A tyrosine flanked by nonpolar side chains marks the binding site on this target, a hemerythrin-like domain-containing protein from the Bacteroidota/Chlorobiota group. Its partner here is a helical minibinder of 66 residues.

Target sequence: MKHFNWKKIYDTGIVEIDKQHRHLFEIANAFYDELFSETSVPDNKKIFKILENLKDFSEFHCKYEKKIYPSEIVQQFFNIENMLVERIEELKDLYKSNNIIVLYGFAEFLRKWLLKHILILNAKDFKELLKKETFSLSCN

Starting binder: MKEEIIEFAKEAAKNGGSPEEAEEAVDRFLERVGLDSDDLSDAEKRALYEIVENYSDEFIDYLEEQ

The two are predicted to dock like this:
Amino acid sequence: MKHFNWKKIYDTGIVEIDKQHRHLFEIANAFYDELFSETSVPDNKKIFKILENLKDFSEFHCKYEKKIYPSEIVQQFFNIENMLVERIEELKDLYKSNNIIVLYGFAEFLRKWLLKHILILNAKDFKELLKKETFSLSCN
Amino acid sequence: MKEEIIEFAKEAAKNGGSPEEAEEAVDRFLERVGLDSDDLSDAEKRALYEIVENYSDEFIDYLEEQ
């Protein structure tokens, strides 16, 4: 089962970011449960609702991150954010034509996107750049 | 066909693979269901490879080991 379980290594130490990342996992897990459960066929109406929720929350989350992290630093380490929303919109158009194989391809894309997004925020190089930027601002 | 796609995706999710195995798995699936790769859209081709390329991502593994 491609189900996310929260691990300590996912914690950024910023409470609201960690809360929002956990919520992204909850939405993704609802999606995986529908695709990979013992029931034989995904429910189209339920899938569409999950995708809308994922899109709306990911847009909210990305806007929140842009307020928390300096934009220049984020852009140096983080050039994958816009791909999720574009993929969801593409998927919704293709799924309307009952193209189920595209739906299962998206499941793997989503897993890798979420893990990379969350884990890069904890990378040593990213955290060191954040410390330098924050220290410089506080000295002014 | 729908059931065959769902079964293909569920089996790939269990087993993981390598890039070489991914291409062979896609070819075998297409032969089994009677499709030519030329009959697929670009999005369908991408999806087939996304389904079988669920192996460990080296960058994710590196990040998790930090």

Every structure and binding effect described here is computed, not measured.

At the start, the binder's first and third helices meet the target's Y104, I100 and I101, while its fourth runs along target residues K112 to I120. Replacements are always in the binder. Each design is made from, and compared with, the best so far, called the baseline.

## Design 1

What does A9→M + F59→Y do to binding?

Prediction: The modelled interaction gets stronger, and this becomes the baseline. In the first helix, alanine touches only the target's Y104, while the longer methionine also reaches F36 and E108. In the fourth, F59 rests on target K116 and I120, but tyrosine merely grazes I120. Methionine's reach is a plausible cause, though the pair leaves the credit uncertain.

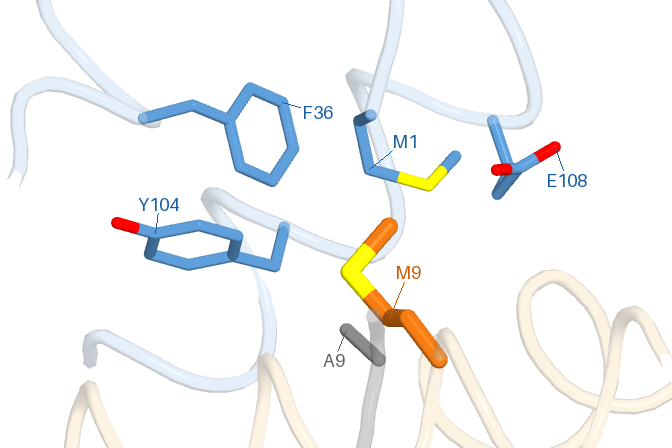
A9→M beside target M1, F36, Y104 and E108, with the old side chain gray, the new one orange and target residues blue. The close-ups each come from a single predicted structure, whose polar contacts are dashed; the description keeps to bonds found in a majority of the models.

## Design 2

How does the binder fare with R46→E + I60→M?

Prediction: It is expected to be a much weaker binder, with no reliable pose, so the baseline stays. R46, in the third helix, forms a salt bridge with target E90 despite lying near the positive R87, and I60 leans on target L115. Glutamate could repel E90, but either replacement may be responsible.

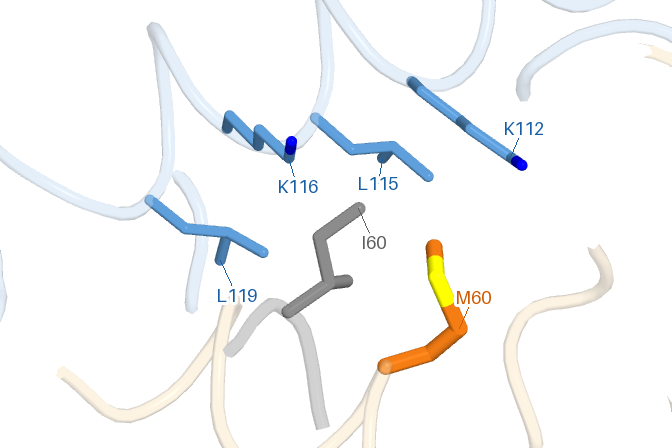
I60→M overlaid on the baseline pose, near target K112, L115, K116 and L119.

## Design 3

What follows from M9→L alone?

Prediction: The modelled interaction gets far weaker, and M9 is kept. Methionine lies against target F36, Y104 and E108, whereas the leucine design finds no dependable placement. Both are nonpolar, so the slender, flexible shape of methionine probably matters.

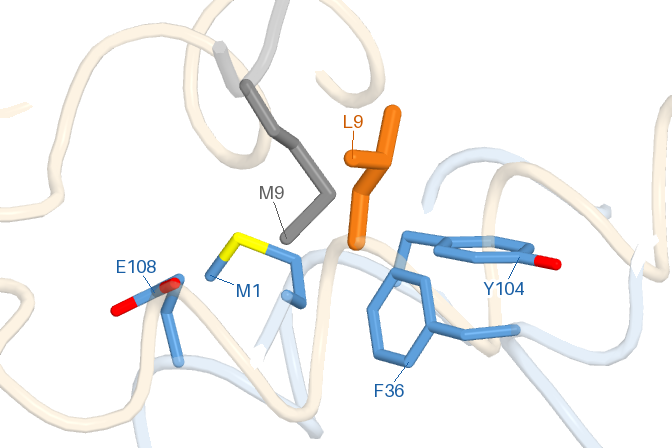
M9→L overlaid on the baseline pose, near target F36, Y104 and E108.

## Design 4

What happens with D57→N + L63→T in the fourth helix?

Prediction: A much weaker binder is expected, with no trustworthy pose, and neither replacement is retained. D57 has no consistent partner in this baseline, while L63 sits on target L119 and I120. Small, polar threonine may suit that greasy patch poorly, although it is not tested alone.

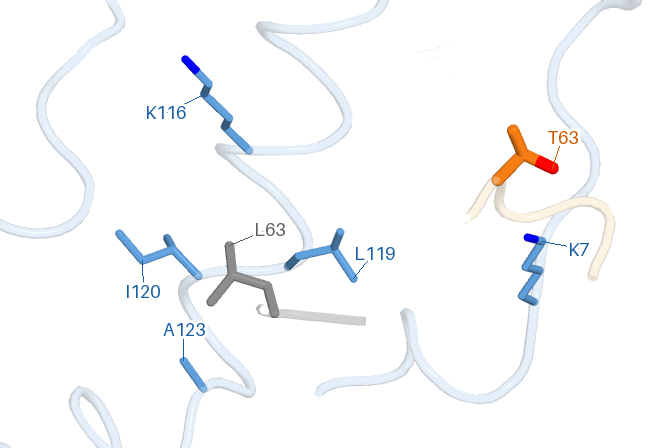
L63→T overlaid on the baseline pose, near target K116, L119 and I120.

## Design 5

Does Y55→H alter binding?

Prediction: The modelled interaction is about the same, and the baseline stands. This fourth-helix tyrosine only brushes target K112, and histidine makes no lasting contact, so little seems to be at stake.

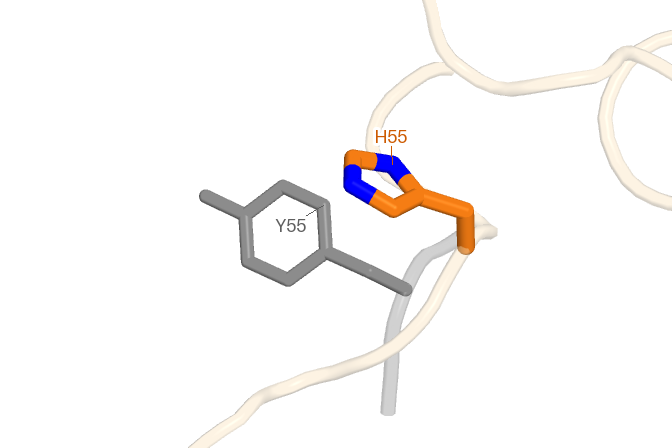
Y55→H, with no target residue near enough to draw.

## Design 6

What is the effect of Y59→M?

Prediction: Expected binding hardly changes, and Y59 stays. Tyrosine skims target I120 and methionine has no regular partner, suggesting that the ring contributes little here.

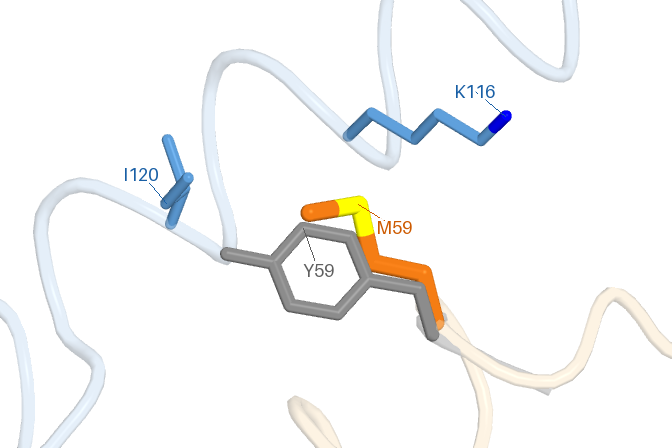
Y59→M beside target K116 and I120.

## Design 7

How does Y62→K compare with the baseline?

Prediction: The modelled interaction is essentially level, so the baseline holds. Y62, in the fourth helix, makes glancing contact with target D125. Lysine could in principle pair with that acid, but forms no persistent contact.

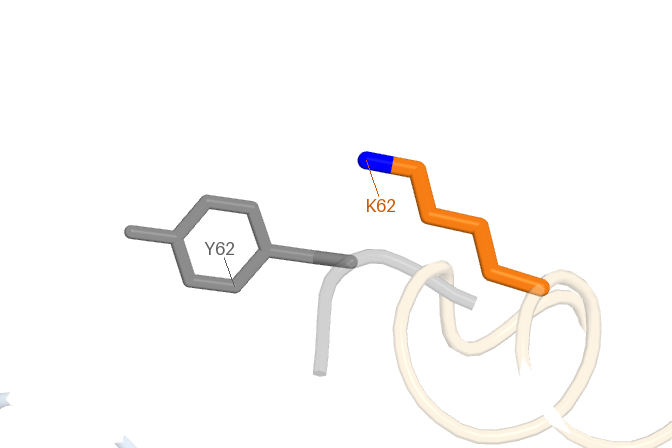
Y62→K, with no target residue close enough to show.

## Design 8

What comes of I6→L + A47→P?

Prediction: This is expected to be a far weaker binder, lacking a credible pose, and is set aside. In the baseline, I6 meets target F36 and A47 meets target I101. Proline may disturb the third helix by removing a backbone hydrogen bond, and leucine may fit differently in the first; their effects cannot be separated.

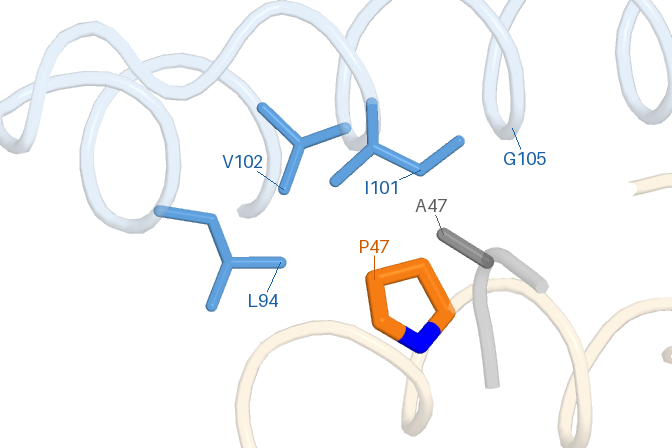
A47→P near target L94, I101, V102 and G105.

## Design 9

What does K2→R change?

Prediction: The modelled interaction gets much stronger, making this the baseline. At the start of the first helix, lysine hydrogen-bonds to the target backbone at L35, S37 and S40. Arginine keeps the L35 and S37 bonds, adds one to Y104, and lies against P42, I100 and Y104. The charge is unchanged, so the gain likely comes from its broad, flat guanidinium group, which can both pack and donate hydrogen bonds.

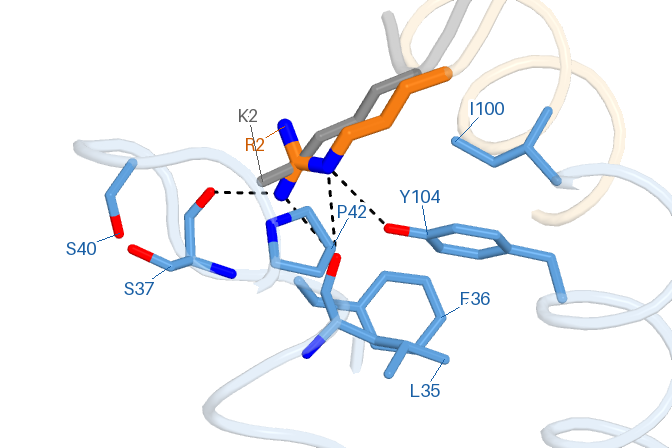
K2→R among target L35, S37, S40, P42, I100 and Y104.

## Design 10

How does L48→M in the third helix turn out?

Prediction: A much weaker binder is expected, so L48 remains. Leucine presses on target I101, which methionine scarcely reaches. Binder residues R2 and I6 also stop packing against target Y104, suggesting that leucine helps seat the first helix too.

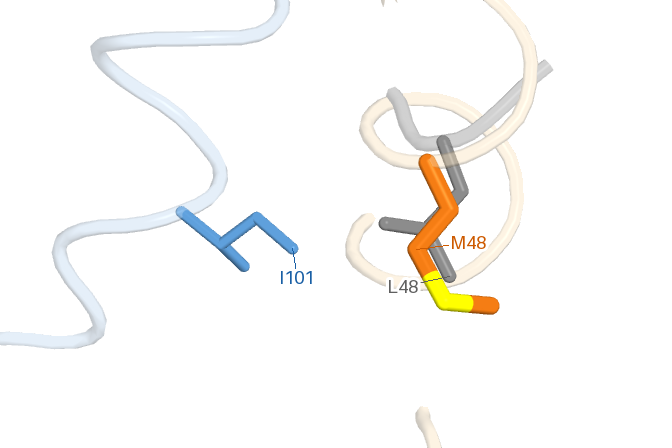
L48→M beside target I101.

## Design 11

What results from F29→Y + Y59→F?

Prediction: The modelled interaction gets far weaker, with no convincing pose, and the baseline is unchanged. F29, in the second helix, lightly touches target I101, while Y59 now rests on target K116 and I120. The starting binder has F59 and still docks, so suspicion falls on the added hydroxyl at 29, though the contacts do not settle it.

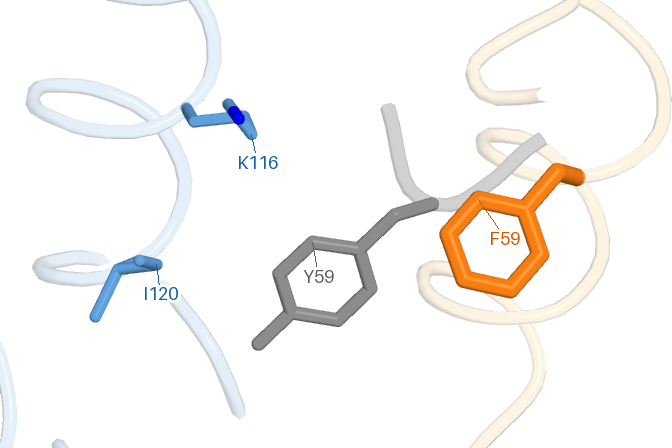
Y59→F overlaid on the baseline pose, near target K116 and I120.

## Design 12

Where does M9→I + I51→H leave the binder?

Prediction: It is expected to be a much weaker binder, without a reliable pose, and both replacements are dropped. M9 contacts the target's M1, F36 and Y104, and I51 lies over target G105 and E108. Isoleucine may repeat leucine's apparent misfit at 9, while polar histidine may sit badly at 51.

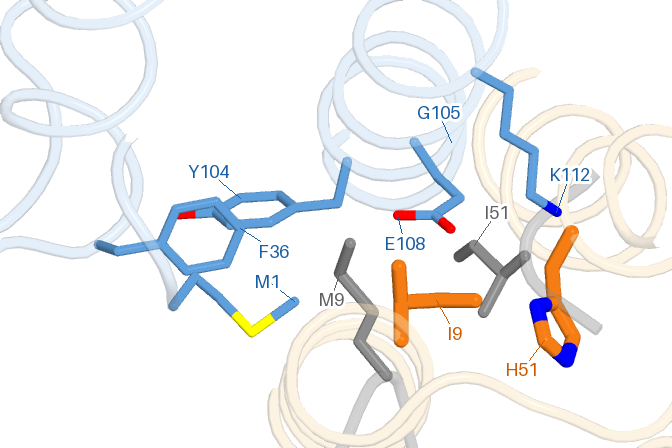
M9→I + I51→H overlaid on the baseline pose, near target F36, Y104, G105 and E108.

## Design 13

What about I5→R + L63→I?

Prediction: The modelled interaction gets much weaker and no dependable pose emerges, so the baseline stays. I5 nestles against target I101 and Y104, an awkward setting for a charge. Isoleucine at 63 also changes the shape offered to target L119 and I120. Either could account for the loss.

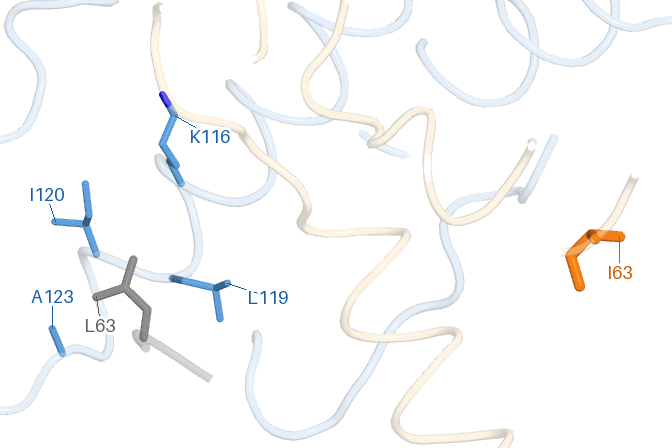
L63→I overlaid on the baseline pose, near target K116, L119 and I120.

## Design 14

What does E53→Q, in the loop before the fourth helix, do?

Prediction: A weaker binder is expected, and E53 is kept. Glutamate packs against target K112 and forms both a salt bridge and a backbone hydrogen bond with it. Glutamine, similar in size but neutral, keeps only the backbone bond, which points to the value of the charge.

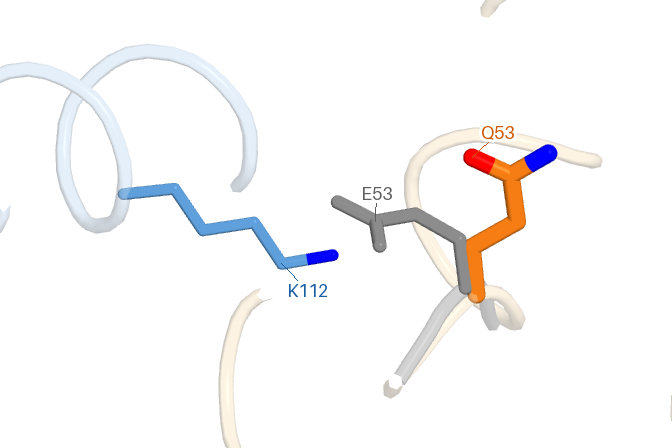
E53→Q beside target K112.

## Design 15

How does R46→I + L63→V perform?

Prediction: The modelled interaction gets weaker, leaving the baseline in place. Isoleucine gives up arginine's salt bridge to target E90 and finds no steady partner. Valine keeps target L119 but trades I120 for target I9. Both changes may contribute.

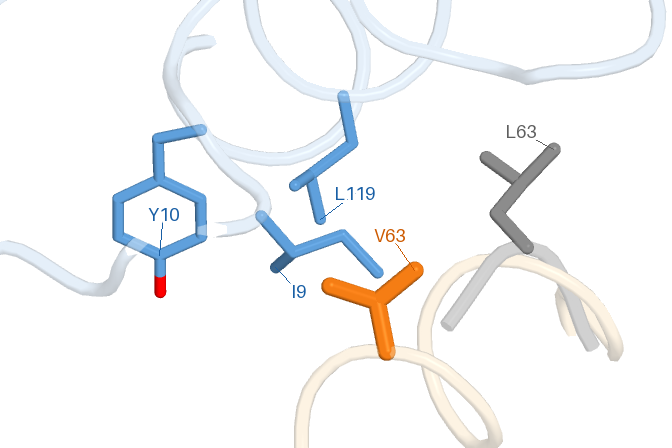
L63→V near target I9, Y10 and L119.

## Design 16

What is the outcome of E50→T + D57→N?

Prediction: This is expected to be a stronger binder and becomes the baseline. In the third helix, threonine loses glutamate's salt bridge to target R87, but keeps the F109 contact and backbone bond to K112, and gains contact with E108. D57 by now pairs with target R111 while lying near the negative E108; asparagine hydrogen-bonds to R111 without that repulsion. Less negative charge near E108 may help, though neither replacement is isolated. Asparagine's presence here also makes L63→T the likelier culprit in design 4.

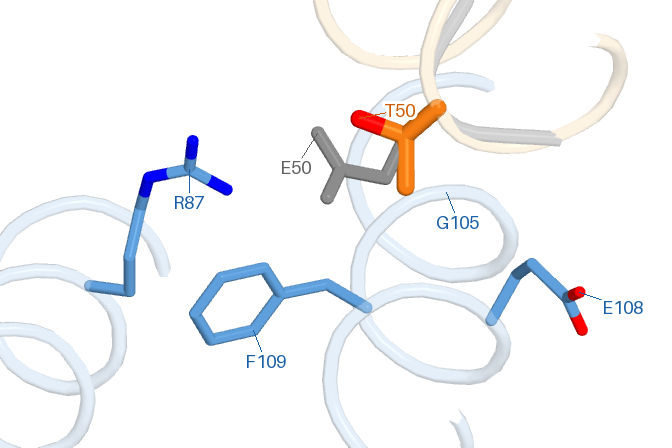
E50→T near target R87, G105, E108 and F109.

## Design 17

What does Y59→M do on this baseline?

Prediction: The modelled interaction is little changed, and Y59 is retained. Both side chains rest on target K116, so a ring again appears unnecessary.

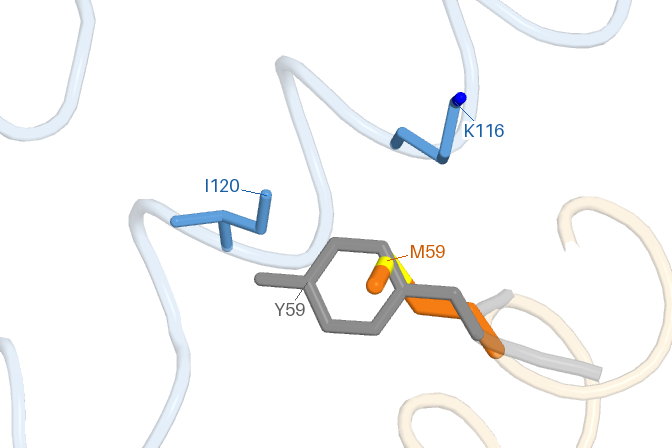
Y59→M next to target K116 and I120.

## What the target wants

The best design overall is design 16, carrying K2→R + A9→M + E50→T + D57→N + F59→Y. It is expected to be a much stronger binder than the start, and its interface is modelled with confidence.

Final binder: MREEIIEFMKEAAKNGGSPEEAEEAVDRFLERVGLDSDDLSDAEKRALYTIVENYSNEYIDYLEEQ

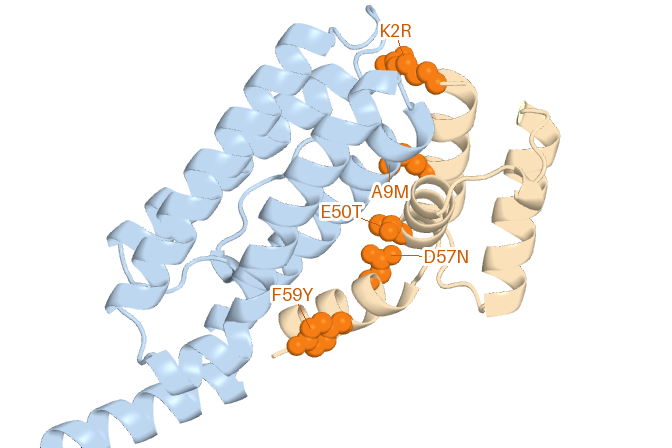
The final complex, with the target pale blue, the binder pale orange and side chains that differ from the start as orange spheres.

Around target Y104 and F36, the predictions favor arginine at binder position 2, for packing and hydrogen bonds, and flexible methionine at 9. They favor leucine at 48 against target I101 and a negative charge at 53 facing target K112. Neutral T50 and N57 are favored together near target E108 and R111.

Paired replacements give less certain support for keeping binder residues I5, I6, F29, A47, I51, I60 and L63 in their nonpolar contacts, and R46 opposite target E90. Binder positions 55, 59 and 62 tolerate the single replacements tried.

The clearest things to avoid are leucine at 9, methionine at 48 and loss of the charge at 53. Proline at 47, a charge at 5 and β-branched residues at 63 are also suspect. Even between similar nonpolar side chains, the predictions favor a particular shape.